Antibody recognition of a DUF982 domain

The starting design is an antibody Fv that sits against a largely helical patch of a DUF982 domain-containing protein from Paracoccaceae. All structures and effects described here are predicted, and none rests on measurement.

Target: MWSQPVVFVHEKRGLQSIKSSFEALQILDSWWTKVDGAAYKNAIIVCVSAMQGERTHEDARAAFISALIEGDIDLAPVEKS

Starting design: VH: QVQLQESGPGLVAPSQSLSITCTVSGFSLTSSIVNWVRQPPGKGLEWLGMIWIDGSTSYNSALKSRLSISKDNSKSQVFLKMNSLHTDDTARYYCARNGELGLLYWGQGTTLTVSS VL: DIVLTQSPASLSASVGETVTITCRASGNIRKLLAWYQQKQGKSPQLLVYYAKFLLDGVPSRFSGSGSGTQYSLKINSLQPEDFGSYYCQHSYVPPSTFGGGTKLEIK

Predicted complex (target, then binder):
Amino acid sequence: MWSQPVVFVHEKRGLQSIKSSFEALQILDSWWTKVDGAAYKNAIIVCVSAMQGERTHEDARAAFISALIEGDIDLAPVEKS
Amino acid sequence: QVQLQESGPGLVAPSQSLSITCTVSGFSLTSSIVNWVRQPPGKGLEWLGMIWIDGSTSYNSALKSRLSISKDNSKSQVFLKMNSLHTDDTARYYCARNGELGLLYWGQGTTLTVSS
Amino acid sequence: DIVLTQSPASLSASVGETVTITCRASGNIRKLLAWYQQKQGKSPQLLVYYAKFLLDGVPSRFSGSGSGTQYSLKINSLQPEDFGSYYCQHSYVPPSTFGGGTKLEIK
């Protein structure tokens, strides 16, 4: 579980909020469209590595954000209510 | 630059114990997983086990009762110990570091011969 | 334990041919499958990770594919330097295992 969720807007699925490396990996594997990017590949590596105990889950969160930026996927603010 | 180097006894009699040392450089054992792999002459690769960053271990199920993996983070060394050797344990023994979701960096290996 | 069944065990081919090596897992390994090349007398070298990504520097004539329990490595337009042994390995859950290997020989 990440300390803060990542919130983003998917062009077909609308607003998404995820909070774990496992959820991020499922998104990267199932409906990512720009699959040749360096940040995309790195996000897969870091998410899997975090789940295997080689990297931190916060490292995976940062890598996933970088993949969203590379994919031109709009980030949304984390709600602080 | 990442390097791994195995060193071991070369020749050991049956029923004795094996101790092989993997000395690493270019990375820290506090941030990387190390695996042991062997290859009998003319045969395929056999995974032996691994040691996680926190020192926990996992072993090949068939060899588990005879294997022990440990490390000394401050000396940059990983140790493989195997008890009750038999001639089938004759092989080249490698240590390898994880990277890119695979065994990215390998040592050159050290040959163990188990013979009377 | 997850067993990897690699086929064929040996393969003869000519330079310029296209070959495919398969690796079947006894359970779902979620694409955590790597391919290695080993030349005579050398340490294995990682070629493919996560079933489909080529390590930097690996020629584009290599390609990996698969998911679930079925995986393959394809080599287009074989070159003299491609002959040697190939292994698959999963890293999904401990213990990790290798396939039995495929020896690729020149015809």

HC and LC denote the binder's heavy and light chains, each numbered sequentially, and residues without a chain label belong to the target. HC L101, LC L32 and LC Y49 cover the helical pair I45 and V48. LC F53 rests on Y40, K41 and I44, while LC Y50 packs against I44 and D29. D29 also makes a hydrogen bond with LC Y50 and a salt bridge with LC K31. HC W52 and LC S91 hydrogen-bond to Q52, and HC I33 and HC I53 lie against the loop residue E54. Each trial is compared with the template, the best design so far.

1. With LC L32V, predicted binding holds about steady. The shorter valine in CDR-L1 still packs against V48, so leucine's extra carbon appears dispensable. The template keeps leucine.

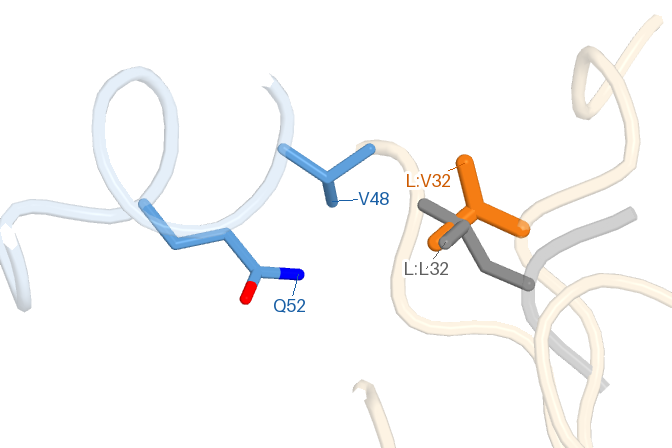
LC L32V beside V48 and Q52, with the old side chain gray, the new one orange and target residues blue. The close-ups each come from a single predicted structure, whose polar contacts are dashed; the discussion ignores those that don't recur across predictions.

2. The verdict on LC Y50I is much poorer predicted binding. Isoleucine has neither the ring that lies against I44 nor the hydroxyl that bonds to D29. The variant finds no reliable placement, and this CDR-L2 tyrosine stays.

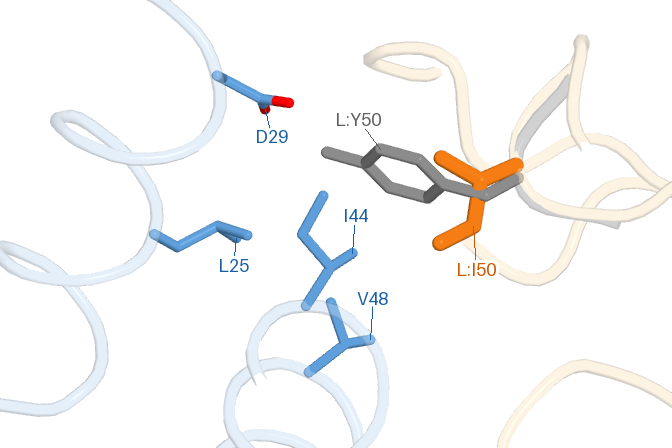
LC Y50I laid onto the earlier design's pose, near L25, D29, I44 and V48.

3. Modelling HC S32Y suggests weaker binding. The CDR-H1 serine only grazes E54, and with tyrosine the complex has no dependable geometry. The large ring may be hard to accommodate, so serine remains.

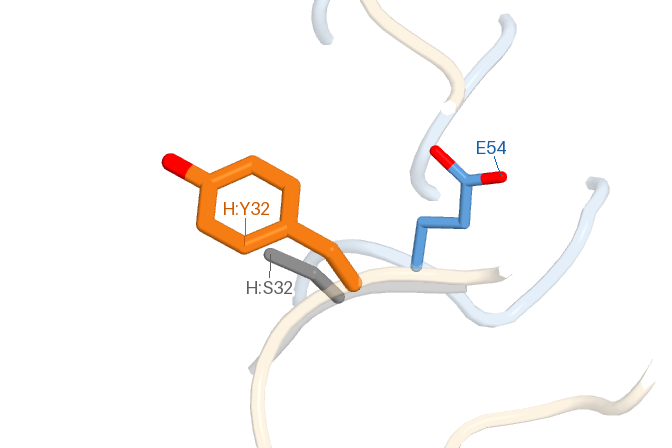
HC S32Y near E54.

4. Were the binder to take on HC L101W, the expected result would be a large loss of binding. Leucine in CDR-H3 fits against I45 and V48, whereas the tryptophan variant cannot be placed with confidence. The indole is probably too bulky, and it is discarded.

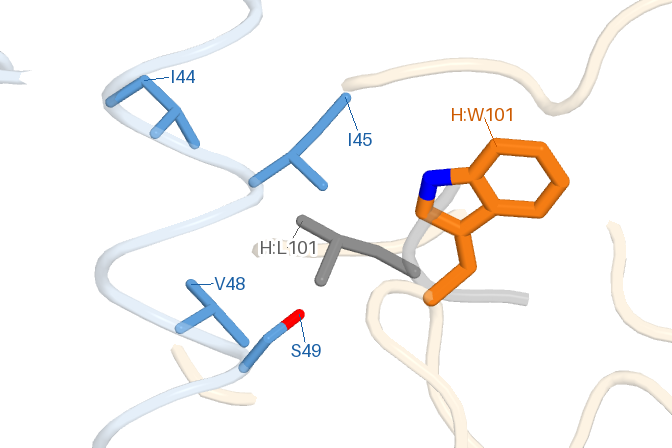
HC L101W with I44, I45, V48 and S49.

5. The binder carrying HC L101Y underperforms the template in predicted binding. Its position on the target is again uncertain. A flat ring with a polar tip seems a poor substitute for leucine on I45 and V48, and the template stands.

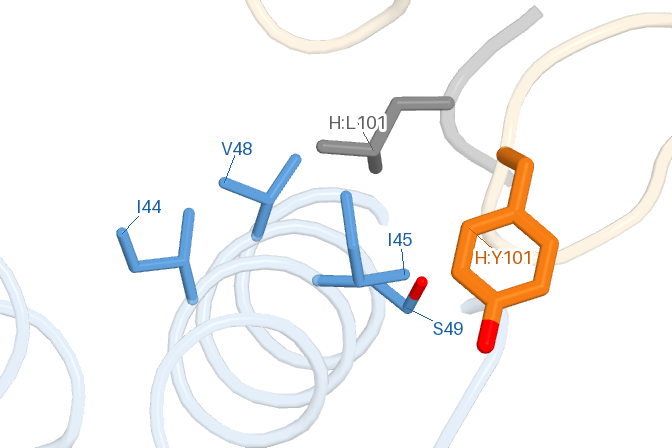
HC L101Y with I44, I45, V48 and S49.

6. As for HC W52R, predicted binding improves. The CDR-H2 tryptophan's hydrogen bond to the Q52 backbone disappears, and arginine makes no lasting target contact. Elsewhere, LC K52 gains a hydrogen bond to Y40, so the benefit may come indirectly from a shift in seating. The mutation joins the template.

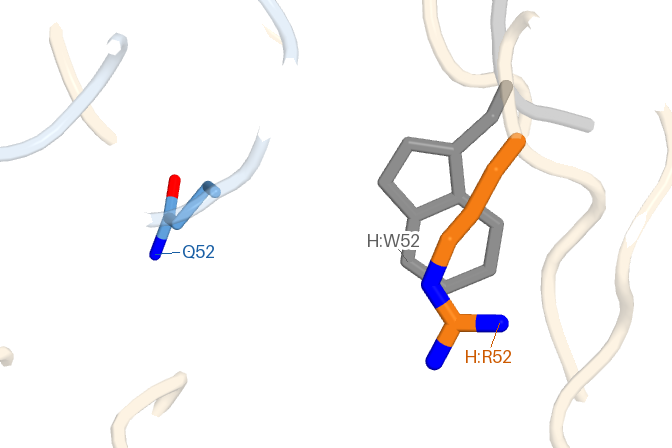
HC W52R near Q52.

7. With LC L32F, predicted binding drops. Phenylalanine keeps V48 and reaches L25 and M51, while new packing pairs LC R30 with F22, LC K31 with D29 and LC Y50 with L25. The added contacts do not explain the decline, although the ring might strain the fit. Leucine is retained.

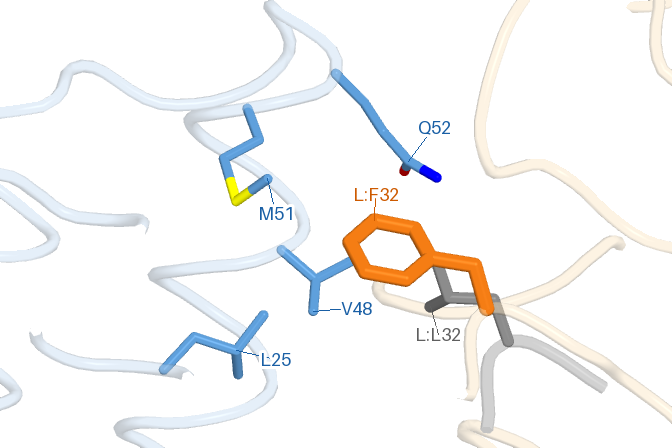
LC L32F among L25, V48, M51 and Q52.

8. The verdict on HC L101Y, now in the template containing HC R52, is much poorer predicted binding. Replacing the leucine on I45 and V48 again leaves no credible arrangement of the complex. Tyrosine appears ill-suited in both backgrounds and is dropped.

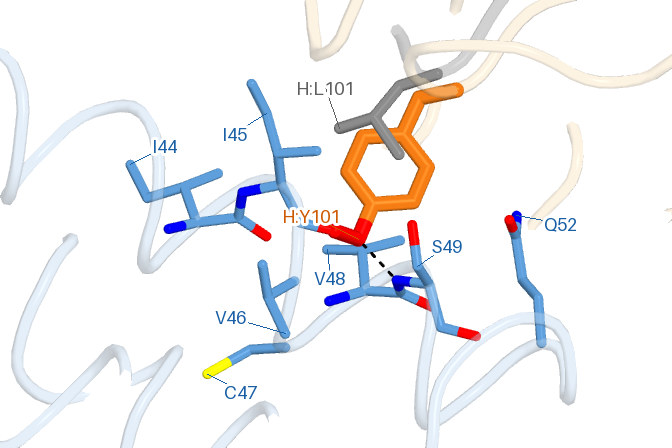
HC L101Y beside the target stretch from I44 to S49, and Q52.

9. Modelling LC K31H suggests better binding. Lysine's salt bridge with D29 gives way to a histidine that merely brushes the aspartate. The contacts offer no clear reason for the gain, though exposed salt bridges often contribute little because water competes for both charges. The template adopts this CDR-L1 histidine.

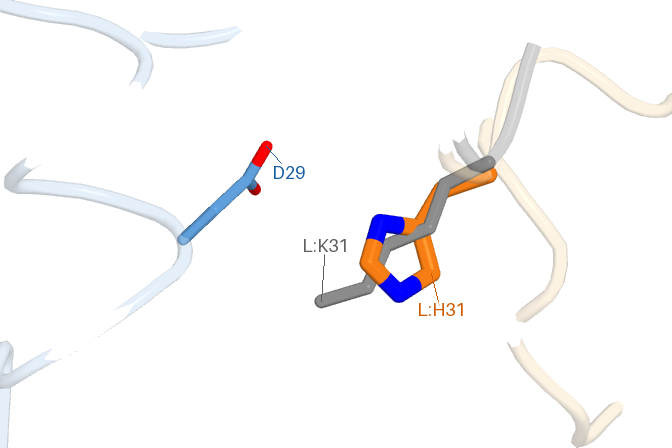
LC K31H beside D29.

10. Were the binder to take on HC S32H, binding would be expected to change little. Histidine, like serine, only skims E54, and the backbone hydrogen bond from LC S91 to Q52 is lost. The position seems to tolerate this smaller ring better than tyrosine, but serine stays.

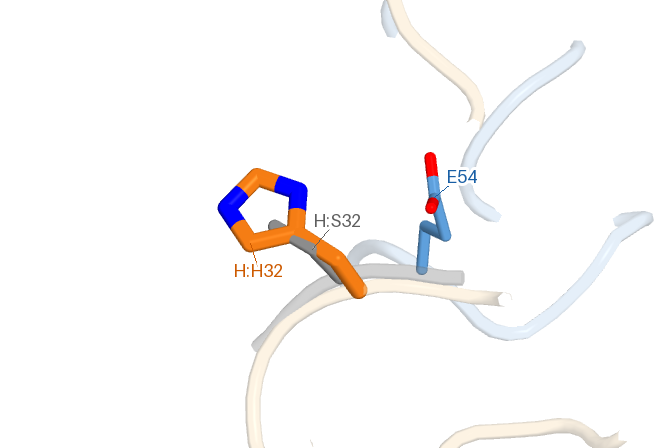
HC S32H near E54.

11. The binder carrying HC E100S roughly matches the template in predicted binding. Both side chains at this CDR-H3 position make only marginal contact with I45, so shortening the glutamate appears to cost little here. The template is unchanged.

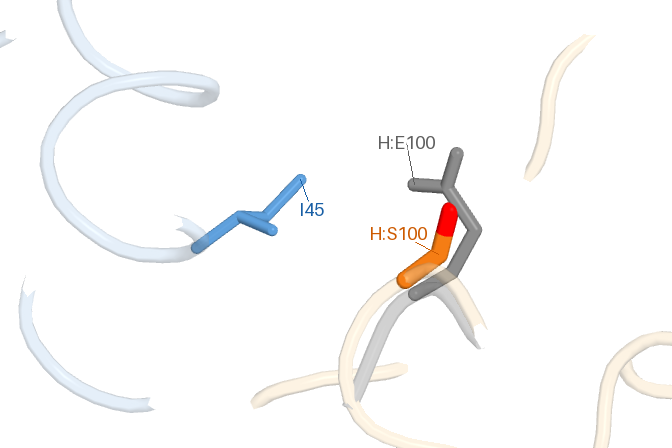
HC E100S near I45.

12. As for LC L55Q, predicted binding improves. Neither residue at this CDR-L2 position holds a steady target contact. However, HC E100 now packs against I45, and the framework residue LC Y49 both packs against K41 and hydrogen-bonds to it, while the bond from LC S91 to Q52 is lost. Glutamine may help its neighbours settle against the helix, and it is carried forward.

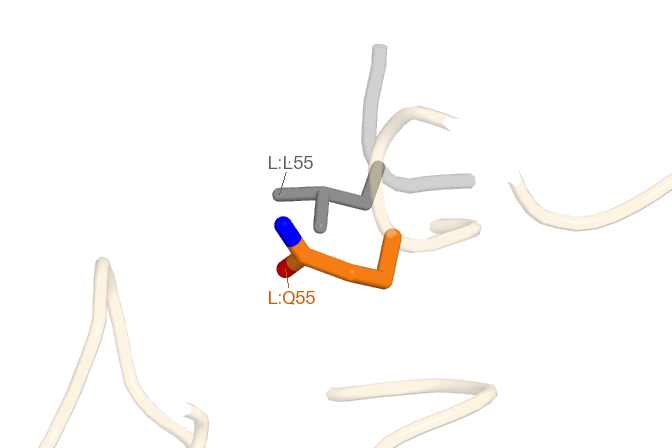
LC L55Q, with no target residue close enough to be drawn.

13. With LC Y50W, predicted binding falls sharply. Tryptophan keeps the template's packing on I44 and V48 and adds L25, but loses the hydrogen bond to D29. LC H31, which packs against D29 in the current template, loses that contact too. More hydrophobic surface apparently cannot compensate, so tyrosine remains.

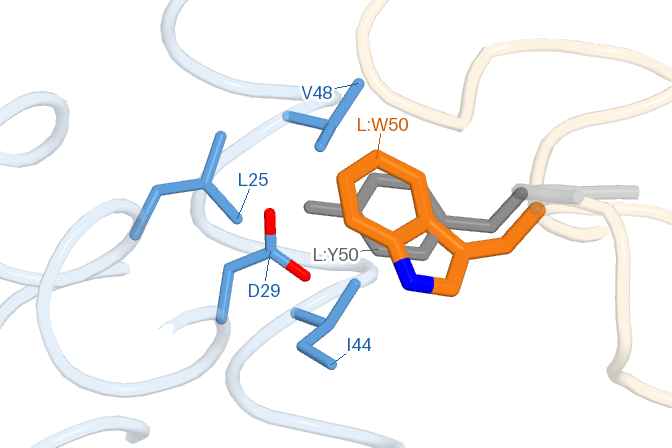
LC Y50W among L25, D29, I44 and V48.

14. The verdict on HC E100S, now in the template containing LC Q55, is poorer predicted binding. Serine gives up glutamate's packing on I45, LC Y49 loses both interactions with K41, and LC Y50 leaves V48. A mutation that was neutral earlier seems costly once the glutamate supports this cluster. Glutamate is kept.

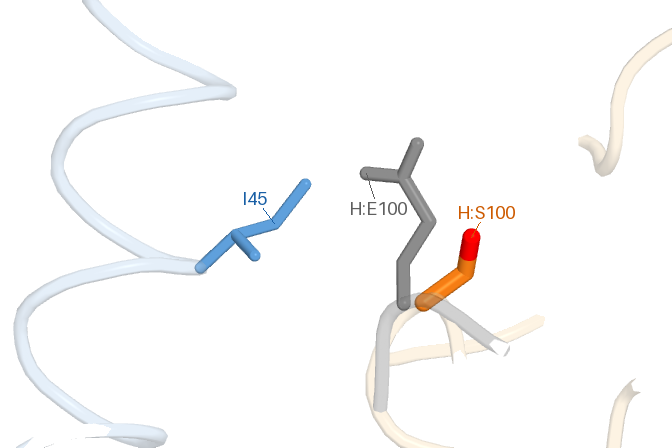
HC E100S beside I45.

15. Modelling HC L101T suggests weaker binding. Threonine holds V48 but loses I45, probably because it is shorter and more polar. Since the aromatic replacements also fare worse, leucine's size and shape appear well matched to the site, and it stays.

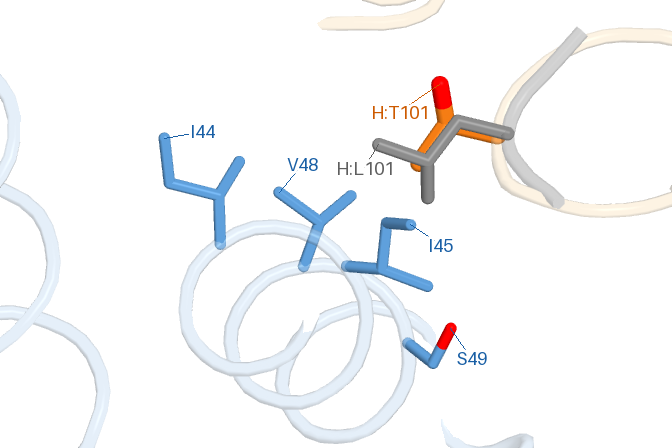
HC L101T with I44, I45, V48 and S49.

16. Were the binder to take on LC L32E, the predicted result would be essentially no change in binding. Packing on V48 gives way to glancing contact with V48 and Q52. The position thus seems less sensitive to charge or shortening than to aromatic bulk. The template keeps leucine.

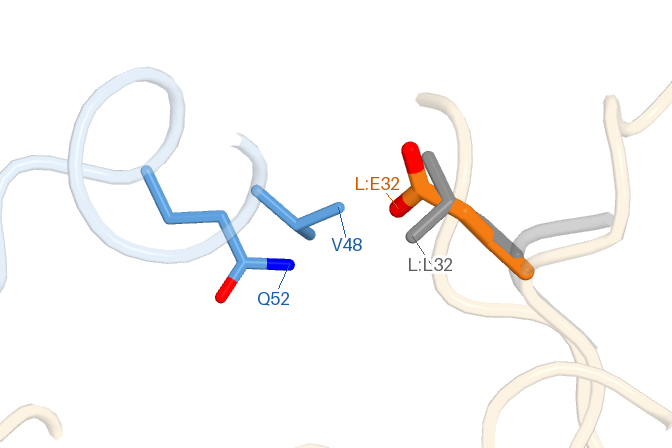
LC L32E near V48 and Q52.

17. The binder carrying HC I53S underperforms the template in predicted binding. Serine in CDR-H2 trades packing on E54 for a hydrogen bond to it, while HC I33 loses the backbone hydrogen bond it makes to E54 in the template. The new polar contact apparently does not repay these losses, and isoleucine remains.

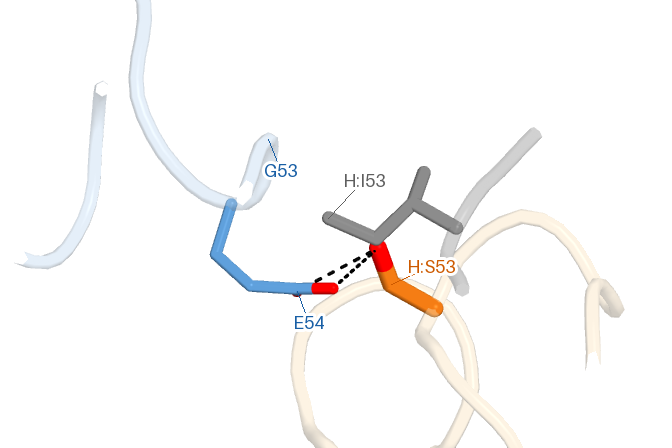
HC I53S beside G53 and E54.

18. As for LC Y50R, predicted binding suffers greatly. Arginine could in principle pair with D29, yet no convincing complex emerges. Like isoleucine and tryptophan, it seems unable to combine tyrosine's hydrogen bond with packing on I44 and V48, and it is rejected.

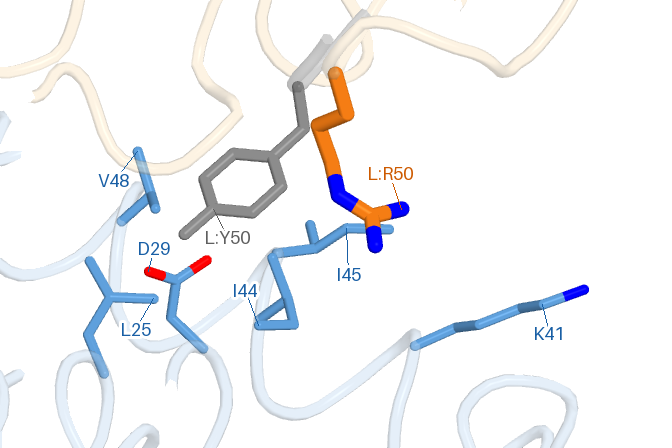
LC Y50R with D29, I44, V48 and neighbouring target residues.

The best design overall carries HC W52R + LC K31H + LC L55Q. Its predicted binding is far better than that of the starting design, and its interface is modelled with confidence.

Final design: VH: QVQLQESGPGLVAPSQSLSITCTVSGFSLTSSIVNWVRQPPGKGLEWLGMIRIDGSTSYNSALKSRLSISKDNSKSQVFLKMNSLHTDDTARYYCARNGELGLLYWGQGTTLTVSS VL: DIVLTQSPASLSASVGETVTITCRASGNIRHLLAWYQQKQGKSPQLLVYYAKFLQDGVPSRFSGSGSGTQYSLKINSLQPEDFGSYYCQHSYVPPSTFGGGTKLEIK

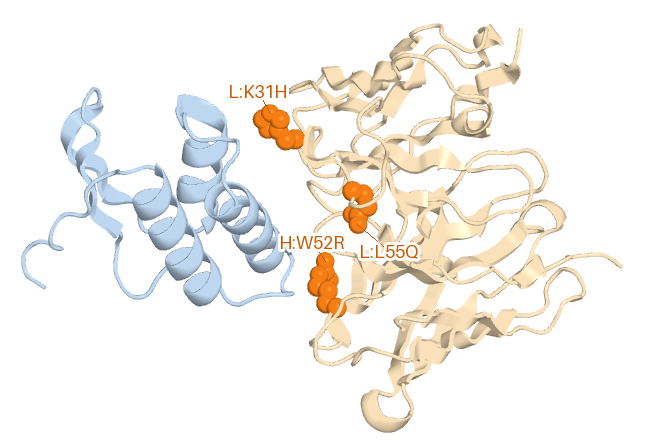
The whole final complex, with the target pale blue, the binder pale orange and side chains that differ from the start as orange spheres.

For this target, the predictions favor a close fit over I44, I45 and V48, bordered by polar contacts. LC 50 calls for tyrosine, which packs there while hydrogen-bonding to D29, and HC 101 for a medium-sized aliphatic residue, with leucine the best tried. LC Y49 and LC F53 supply aromatic cover around K41, flanked by LC K52 bonding to Y40, although none of these is tested by mutation. At the E54 loop, where HC I33 also packs, isoleucine is preferred to serine at HC 53.

Around this core, the predictions favor arginine at HC 52, histidine at LC 31 and glutamine at LC 55, with glutamate retained at HC 100 once that glutamine is present. LC 32 accepts leucine, valine or glutamate. They argue against replacing LC Y50, against tryptophan, tyrosine or threonine at HC 101, and against phenylalanine at LC 32 or tyrosine at HC 32. Preserving the central fit appears to matter more than adding contacts.